# Mutating a minibinder against the phosphatase OCA6

The target was the tyrosine-protein phosphatase OCA6 from Pichia kudriavzevii.

Target sequence: MDDKNTFIPPANFNRVQTTLVRGGRPKRNNIPFLKFLGIDTMVALTERSLFDGDGENGDALREYIRENGIPITHGQVMEILEIILNKEYGNVYIYCYNGGQITSLVVACLRKLQLWSTVSIFDEFIHYGSNVTHNDRTFVQDFVPQLELSRGKLVEWIWSGLNENIIVRHPGFKNVRFIG

Starting binder sequence: MTEEEIRRYEEILRRAEELQREAFRLARELEGQGLSEEEIRRRVNEFLQENIEKIGKKKIIIILI

Computed backbone of the complex, before any changes:
């Protein structure tokens, strides 16, 4: 049955904010759905282990990930946040292979930047097919935003309802610099 | 959405995945040479920027985890 307008979302798909959606690796049958949403920018959070075909090197990387449980760094999260918070990228779809842990860690760090409580952050996290490990909690707890944000390009939804002076003076944001 | 539009979108996604694979091969090669993670990331990001495909006016940004 060939229905070119059947809307099938990617795995673990959900809306995060007005200009931000999340999910897993897009497949052919997801394309009508993503086109309908008007995605302007896709951010592929690509896991090394999925594409490493070298036996010994692939095994070592998989072992490292298994032992540490956290495949992404705070620096990489900062890079991603500077993309998704910049409205010039338009409607953004962030994804990893299955739309689970890696994407959820990025979203959890985003929610921390949005001043969500720890309980709320991890209540959201658990909806995407992963237990919340101690390492997951520690990663988000240790995340300290180090960002340069352009006022003219900043998405409007990041701190809706909050006074800018409260944000710039917040103790957790000493390393957040507003440009322009 | 026509079948031709879907095919074009799929081809761009397929090429982006091939680029992801090439980026990982480069990262593994540079690790084998003993370069620091900072230098590997810089070199791989430069490679990705030089080779990024767009979907019409859209952009695909690849971040190697």
């Amino acid at each position: 049955m060939d229905d070119k307008n059947t809307f099938i979302p990617p795995a673990n798909f959900n809306r995060v904010q007005t200009t931000l959606v999340r999910g897993g690796r897009p497949k052919r049958n997801n394309i009508p759905f993503l086109k309908f949403l008007g995605i302007d920018t896709m951010v592929a959070l690509t896991e090394r282990s999925l594409f490493d075909g070298d036996g010994e090197n692939g095994d070592a990387l998989r072992e490292y990930i298994r032992e540490n449980g956290i495949p992404i760094t705070h620096g990489q999260v900062m890079e991603i946040l500077e993309i998704i918070l910049n409205k010039e990228y338009g409607n953004v779809y962030i994804y990893c292979y299955n739309g689970g842990q890696i994407t959820s860690l990025v979203v959890a760090c985003l929610r921390k930047l949005q001043l969500w409580s720890t309980v709320s952050i991890f209540d959201e996290f658990i909806h995407y097919g992963s237990n919340v490990t101690h390492n997951d909690r520690t990663f988000v707890q240790d995340f300290v935003p180090q960002l340069e944000l352009s006022r003219g390009k900043l998405v409007e939804w990041i701190w809706s309802g909050l006074n800018e002076n409260i944000i710039v003076r917040h103790p957790g944001f000493k390393n957040v610099r507003f440009i322009g | 959405m026509t079948e031709e539009e879907i095919r074009r979108y799929e081809e761009i996604l397929r090429r982006a995945e091939e680029l992801q694979r090439e980026a990982f091969r480069l990262a593994r090669e540079l690790e084998g040479q003993g370069l620091s993670e900072e230098e590997i990331r810089r070199r791989v990001n430069e490679f990705l920027q030089e080779n990024i495909e767009k979907i019409g006016k859209k952009k695909i940004i690849i971040i190697l985890i």

All structures and binding effects here were computed rather than measured, and may be mistaken.

## 1. Ile63→Leu and Leu64→Gln

In the binder's strand, Ile63 made backbone hydrogen bonds with target Ala44 and Thr46 and lay against Leu45 and Ile80. Its neighbor Leu64 touched target Thr46 and bonded to Gln76 through its backbone. The variant scored far below the starting design, which remained the running best.

Leu63 lost the bond to target Thr46, Gln64 hardly reached the target, and contacts from the first helix loosened. The strand probably fitted less well, though either mutation could have been responsible.

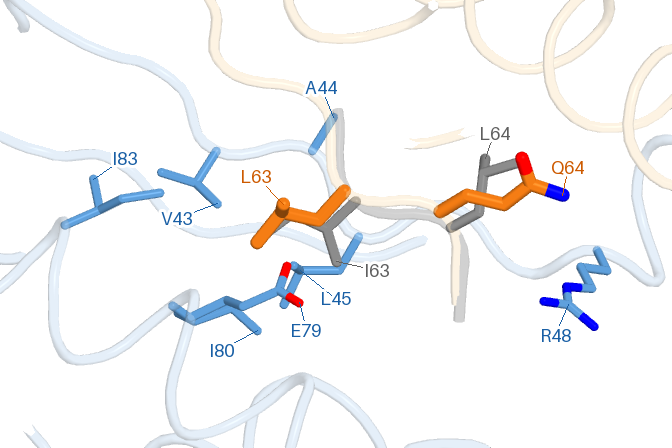
Ile63→Leu and Leu64→Gln, with old side chains in gray, new ones in orange, and target residues including Ala44, Leu45 and Ile80 in blue. In every panel, a dashed line is a polar contact in that particular model; a bond that most other predictions lack is treated as absent in the text.

## 2. Ile6→Met and Arg21→Asn

Both positions lay in the binder's first helix, where Ile6 touched target Lys4 and Arg28, and Arg21 rested on target Phe51. This pair came out behind in the prediction.

Met6 traded target Arg28 for Ile31 and Pro32, binder Glu3 lost its salt bridge to that arginine, and Asn21 made no lasting contact. Asparagine was probably too short to cover the phenylalanine ring, but its effect was not isolated.

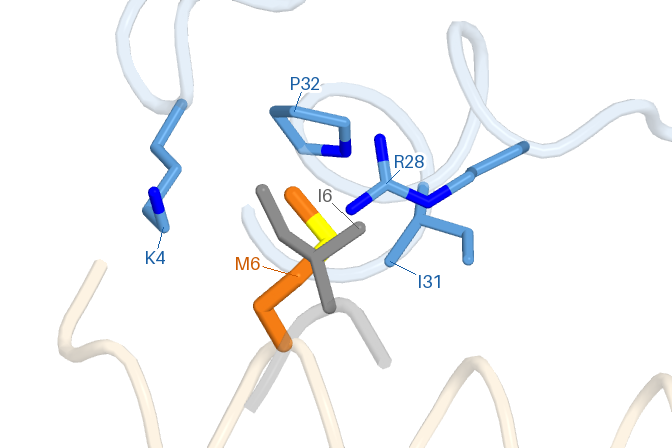
Ile6→Met beside target Lys4, Arg28, Ile31 and Pro32.

## 3. Tyr9→Ser and Glu17→Asp

On the same helix, Tyr9 covered target Ile31 and Met42, while Glu17 formed a salt bridge with target Arg25. The variant scored below the running best.

Ser9 kept target Ile31 and hydrogen-bonded to Lys35 but no longer reached Met42. Asp17 only grazed target Arg25. Both side chains had become shorter, so the cost may have come from reduced nonpolar cover, the missing charge pair, or both.

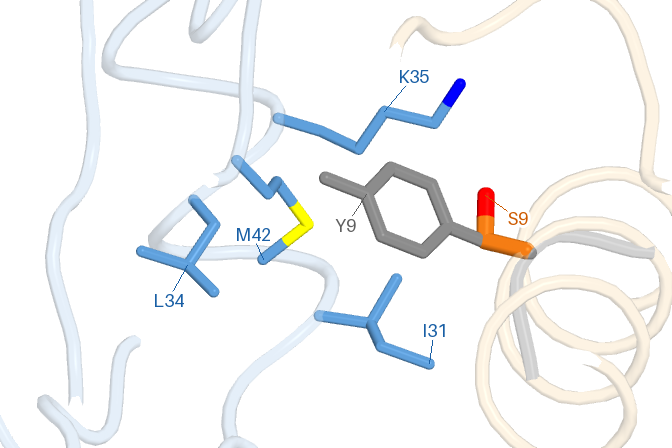
Tyr9→Ser with target Ile31, Leu34, Lys35 and Met42.

## 4. Glu31→Ala

Glu31, late in the binder's first helix, formed a salt bridge with target Arg48. The alanine variant came out about level with the running best and was not kept.

Ala31 had no stable contact with the target, which suggested that the bridge contributed little. Exposed charge pairs often gain little over interacting with water.

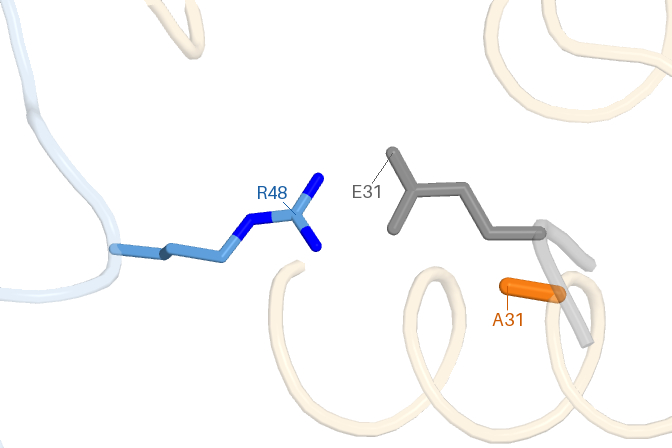
Glu31→Ala near target Arg48.

## 5. Arg21→Asn and Arg41→Leu

Binder Arg21 lay against target Phe51, and Arg41, in the second helix, lightly brushed target Gln76 and Glu79. The prediction put this variant far behind.

The binder could not be placed reliably, so there were no new contacts to explain the result. Arg21→Asn had also appeared in variant 2, which cast suspicion on it, but it was never tested alone.

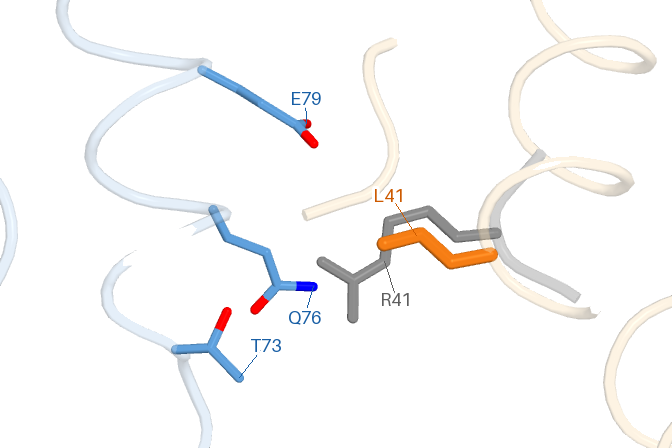
Arg41→Leu near target Thr73, Gln76 and Glu79, with the variant laid onto the earlier design's pose.

## 6. Tyr9→Leu and Glu31→Tyr

Binder Tyr9 sat on target Ile31 and Met42, and binder Glu31 paired with target Arg48. Together, the mutations scored far below the running best.

Leu9 retained both nonpolar partners and added target Lys35, while Tyr31 reached a different patch, target Leu61 and Tyr64. Binder Met1, Leu13 and Lys58 each lost a contact. Since removing the Glu31 bridge had been tolerated, a likelier cause was a shift in how the binder sat, which either mutation might have produced.

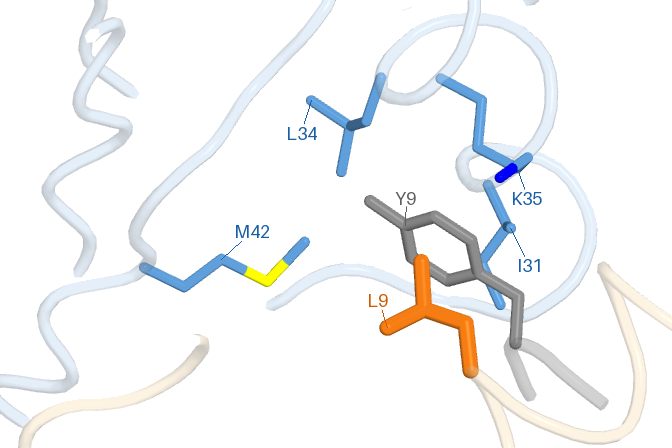
Tyr9→Leu among target Ile31, Leu34, Lys35 and Met42.

## 7. Gln20→Glu

Gln20, midway along the binder's first helix, touched target Thr46 and hydrogen-bonded to it. The variant came out ahead in the prediction and became the running best.

Glu20 preserved those contacts, leaned on target Phe51 and took over the salt bridge to target Arg25 from binder Glu17. The binder's last two residues also gained contacts with target Arg48. Glutamate has nearly the shape of glutamine, so it probably helped by adding a complementary charge while preserving the fit.

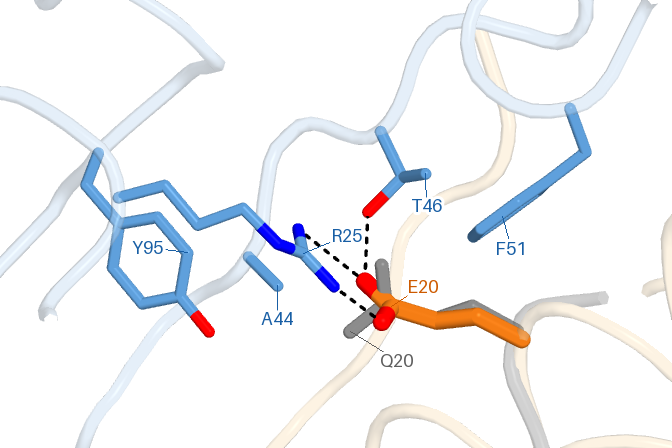
Gln20→Glu with target Arg25, Thr46 and Phe51.

## 8. Arg7→Asp and Ile65→Leu

Arg7, in the first helix, had no lasting partner on the target. The binder's terminal Ile65 touched target Leu45, Thr46, Pro71 and Ile72, with backbone hydrogen bonds to Thr46 and Arg48. This variant scored above the running best, and both mutations were carried forward with Glu20.

Asp7 formed a salt bridge with target Arg28. Leu65 gave up target Pro71 and Arg48 but reached Glu47 and Ile102. Better charge matching and a better seated terminal side chain were both plausible reasons, and the variant did not separate them.

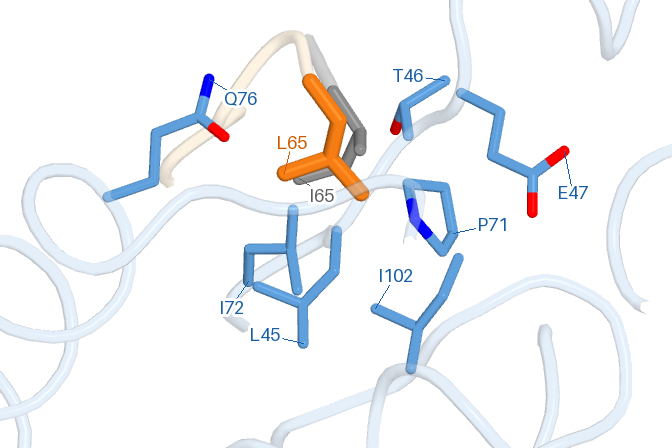
Ile65→Leu among target Leu45, Thr46, Pro71, Ile72 and Ile102.

## 9. Glu20→Asp and Leu65→Asn

Binder Glu20 engaged target Arg25, Thr46 and Phe51, while binder Leu65 nestled among target Leu45, Ile72 and Ile102. With both replaced, the design fell far behind in the prediction.

Asp20 still bonded to target Thr46, but the Arg25 bridge reverted to binder Glu17. Asn65 left the nonpolar cluster and lost its backbone bond with target Thr46, bonding instead to Arg48 and Pro71. Shorter reach at one site and a polar amide at the other could each have contributed.

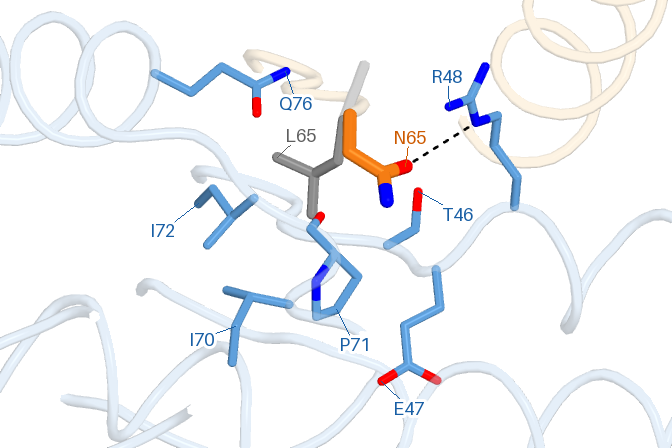
Leu65→Asn near target Thr46, Arg48, Pro71 and Ile72.

## 10. Ile6→Ser and Glu37→Met

In the running best, binder Ile6 touched target Arg28 and Ile31, and Glu37 of the second helix paired with target Arg48. The variant scored below that design.

Ser6 only skimmed target Ile31, and Met37 settled on target Leu61 and Tyr64. Binder Glu3 and Asp7 both lost their bridges to target Arg28. As in variant 6, contact with that other patch accompanied losses near the binder's N-terminus, suggesting a shifted pose that neither mutation could be singled out for.

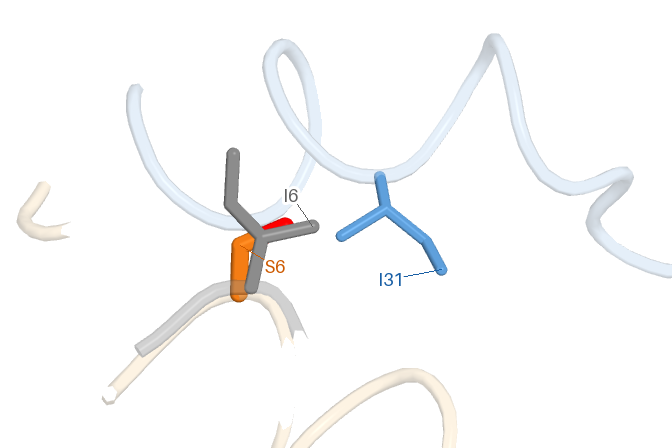
Ile6→Ser beside target Ile31, with the old binder laid onto the new pose.

## 11. Glu31→Lys and Glu37→Ser

These binder glutamates, one on each helix, both formed salt bridges with target Arg48. The prediction was essentially unchanged, and the running best stayed in place.

Lys31 put a positive charge near that arginine, and Ser37 made no persistent contact. Tolerance of both changes strengthened the inference that charge pairing with target Arg48 mattered little.

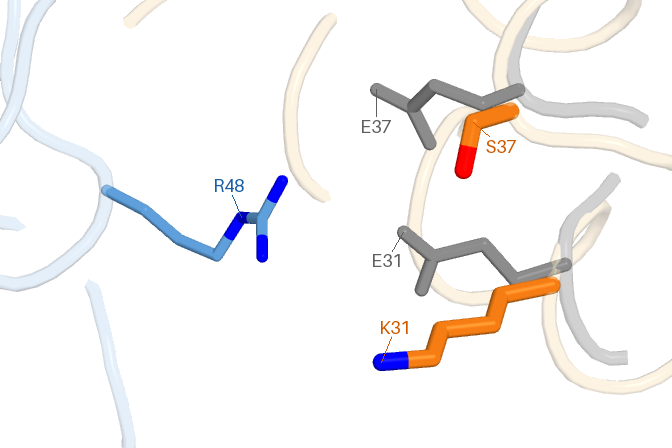
Glu31→Lys and Glu37→Ser around target Arg48.

## 12. Tyr9→Trp and Lys58→Val

Binder Tyr9 lay over target Ile31 and Met42. Lys58, in the loop before the strand, hydrogen-bonded to the backbone of target Ile39. The pair came out ahead in the prediction, and both mutations joined the running best.

Trp9 spread across target Ile31, Leu34 and Lys35, while Val58 took up the contact with target Met42. Binder Glu5 gained a bridge to target Lys35, and binder Lys59 a backbone bond with target Asp40. The two new side chains probably covered this largely nonpolar surface more fully, although their separate contributions remained unknown.

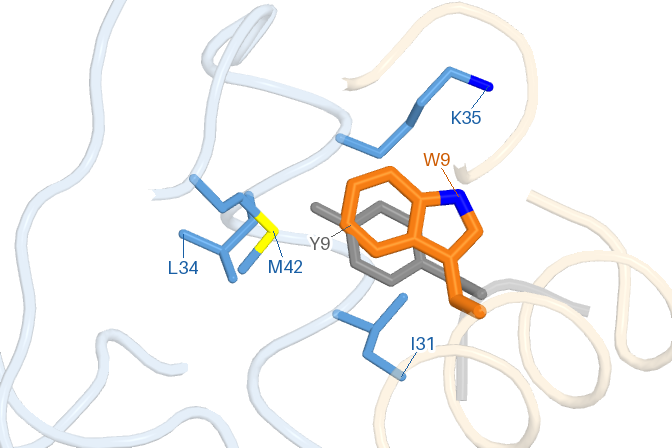
Tyr9→Trp with target Ile31, Leu34, Lys35 and Met42.

## 13. Glu3→Asp and Glu20→Ile

In the first helix, Glu3 paired with target Arg28, and Glu20 engaged target Arg25, Thr46 and Phe51. The variant scored about even with the running best and was not adopted.

Asp3 lost its bridge. Ile20 made no polar bonds but still touched target Thr46 and Phe51, and binder Glu17 resumed the bridge to target Arg25. That handover, together with nonpolar contact from isoleucine, may have compensated for the missing glutamate.

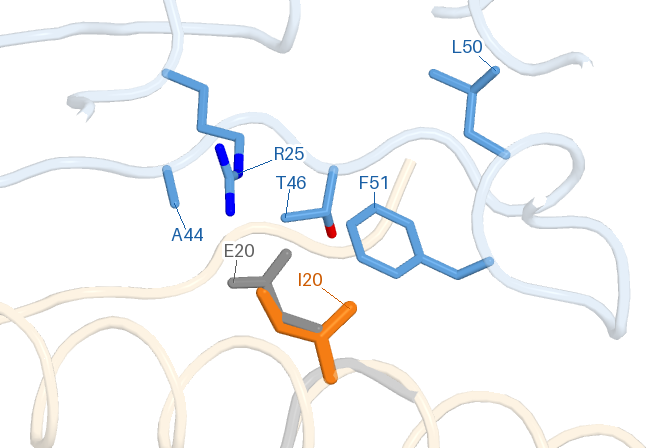
Glu20→Ile beside target Arg25, Thr46, Leu50 and Phe51.

## 14. Lys57→Tyr

Lys57, in the loop before the binder's strand, made only glancing contact with target Asp40. Tyrosine here scored below the running best.

Tyr57 merely brushed target Ile39 and Asp40, and binder Leu64 regained a contact with target Thr46. The contacts did not explain the decline.

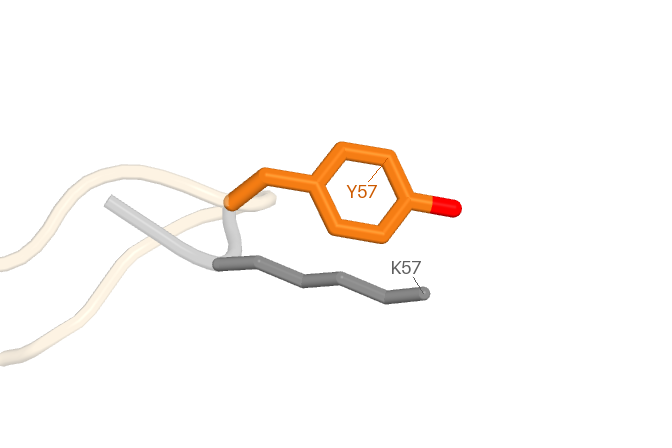
Lys57→Tyr, with no target residue close enough to be drawn.

## 15. Glu10→Ala and Phe24→Tyr

On the first helix, Glu10 lay against target Arg28 and formed a salt bridge with it, while Phe24 touched target Thr46, Glu47, Arg48 and Phe51. The prediction showed a near tie, and neither mutation was kept.

Ala10 scarcely met the target. Tyr24 retained target Arg48 and Phe51 and hydrogen-bonded to Asp52. Binder Glu3 and Asp7 still paired with target Arg28, perhaps making a third acid dispensable, though opposing effects of the two mutations could also have cancelled.

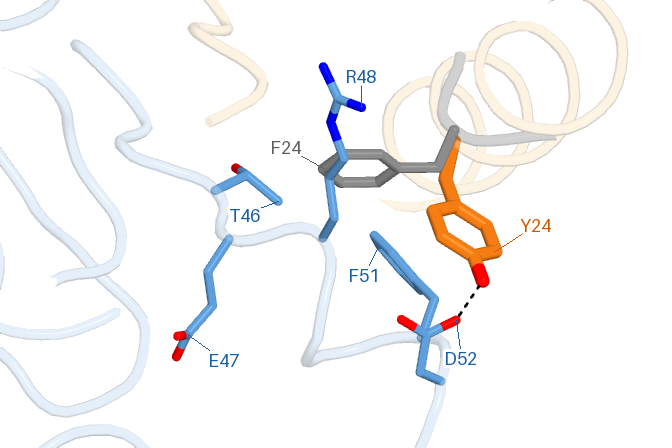
Phe24→Tyr with target Thr46, Glu47, Arg48, Phe51 and Asp52.

## The best design and what the target favored

Variant 12 was the best overall and scored far above the start, with a confidently predicted interface. It carried Arg7→Asp, Tyr9→Trp, Gln20→Glu, Lys58→Val and Ile65→Leu.

Final binder sequence: MTEEEIDRWEEILRRAEELEREAFRLARELEGQGLSEEEIRRRVNEFLQENIEKIGKVKIIIILL

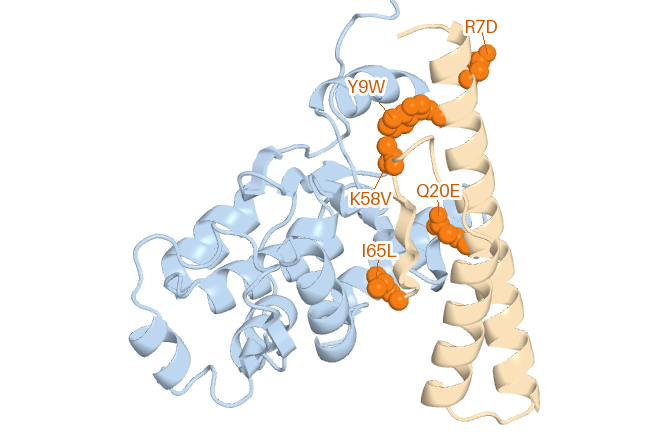
The whole final complex, with the target in pale blue, the binder in pale orange, and side chains that differ from the start as orange spheres.

The predictions favored a binder strand whose positions 59, 61, 63 and 65 paired with the target backbone from Asp40 to Thr46. Isoleucines at 61 and 63 and leucine at 65 supplied nonpolar contact along it. Nearby, tryptophan at binder position 9 together with valine at 58 covered target Ile31, Leu34 and Met42.

Along the first helix, the favored design placed acids opposite target Arg25, Arg28 and Lys35, kept isoleucine at binder position 6, and covered target Phe51 with arginine at 21 and an aromatic ring at 24. Glutamate at 20 was the only gain isolated by a single mutation, although isoleucine was tolerated in a variant where binder Glu17 supplied the bridge. Salt bridges to target Arg48 appeared optional.

The predictions disfavored tyrosine at binder position 57, along with variants that disturbed the strand at 63 and 64, drifted toward target Leu61 and Tyr64, or put short polar side chains at binder positions 6, 9, 20, 21 or 65. Except for position 57, these warnings came from paired mutations, so they applied most firmly to the combinations tried.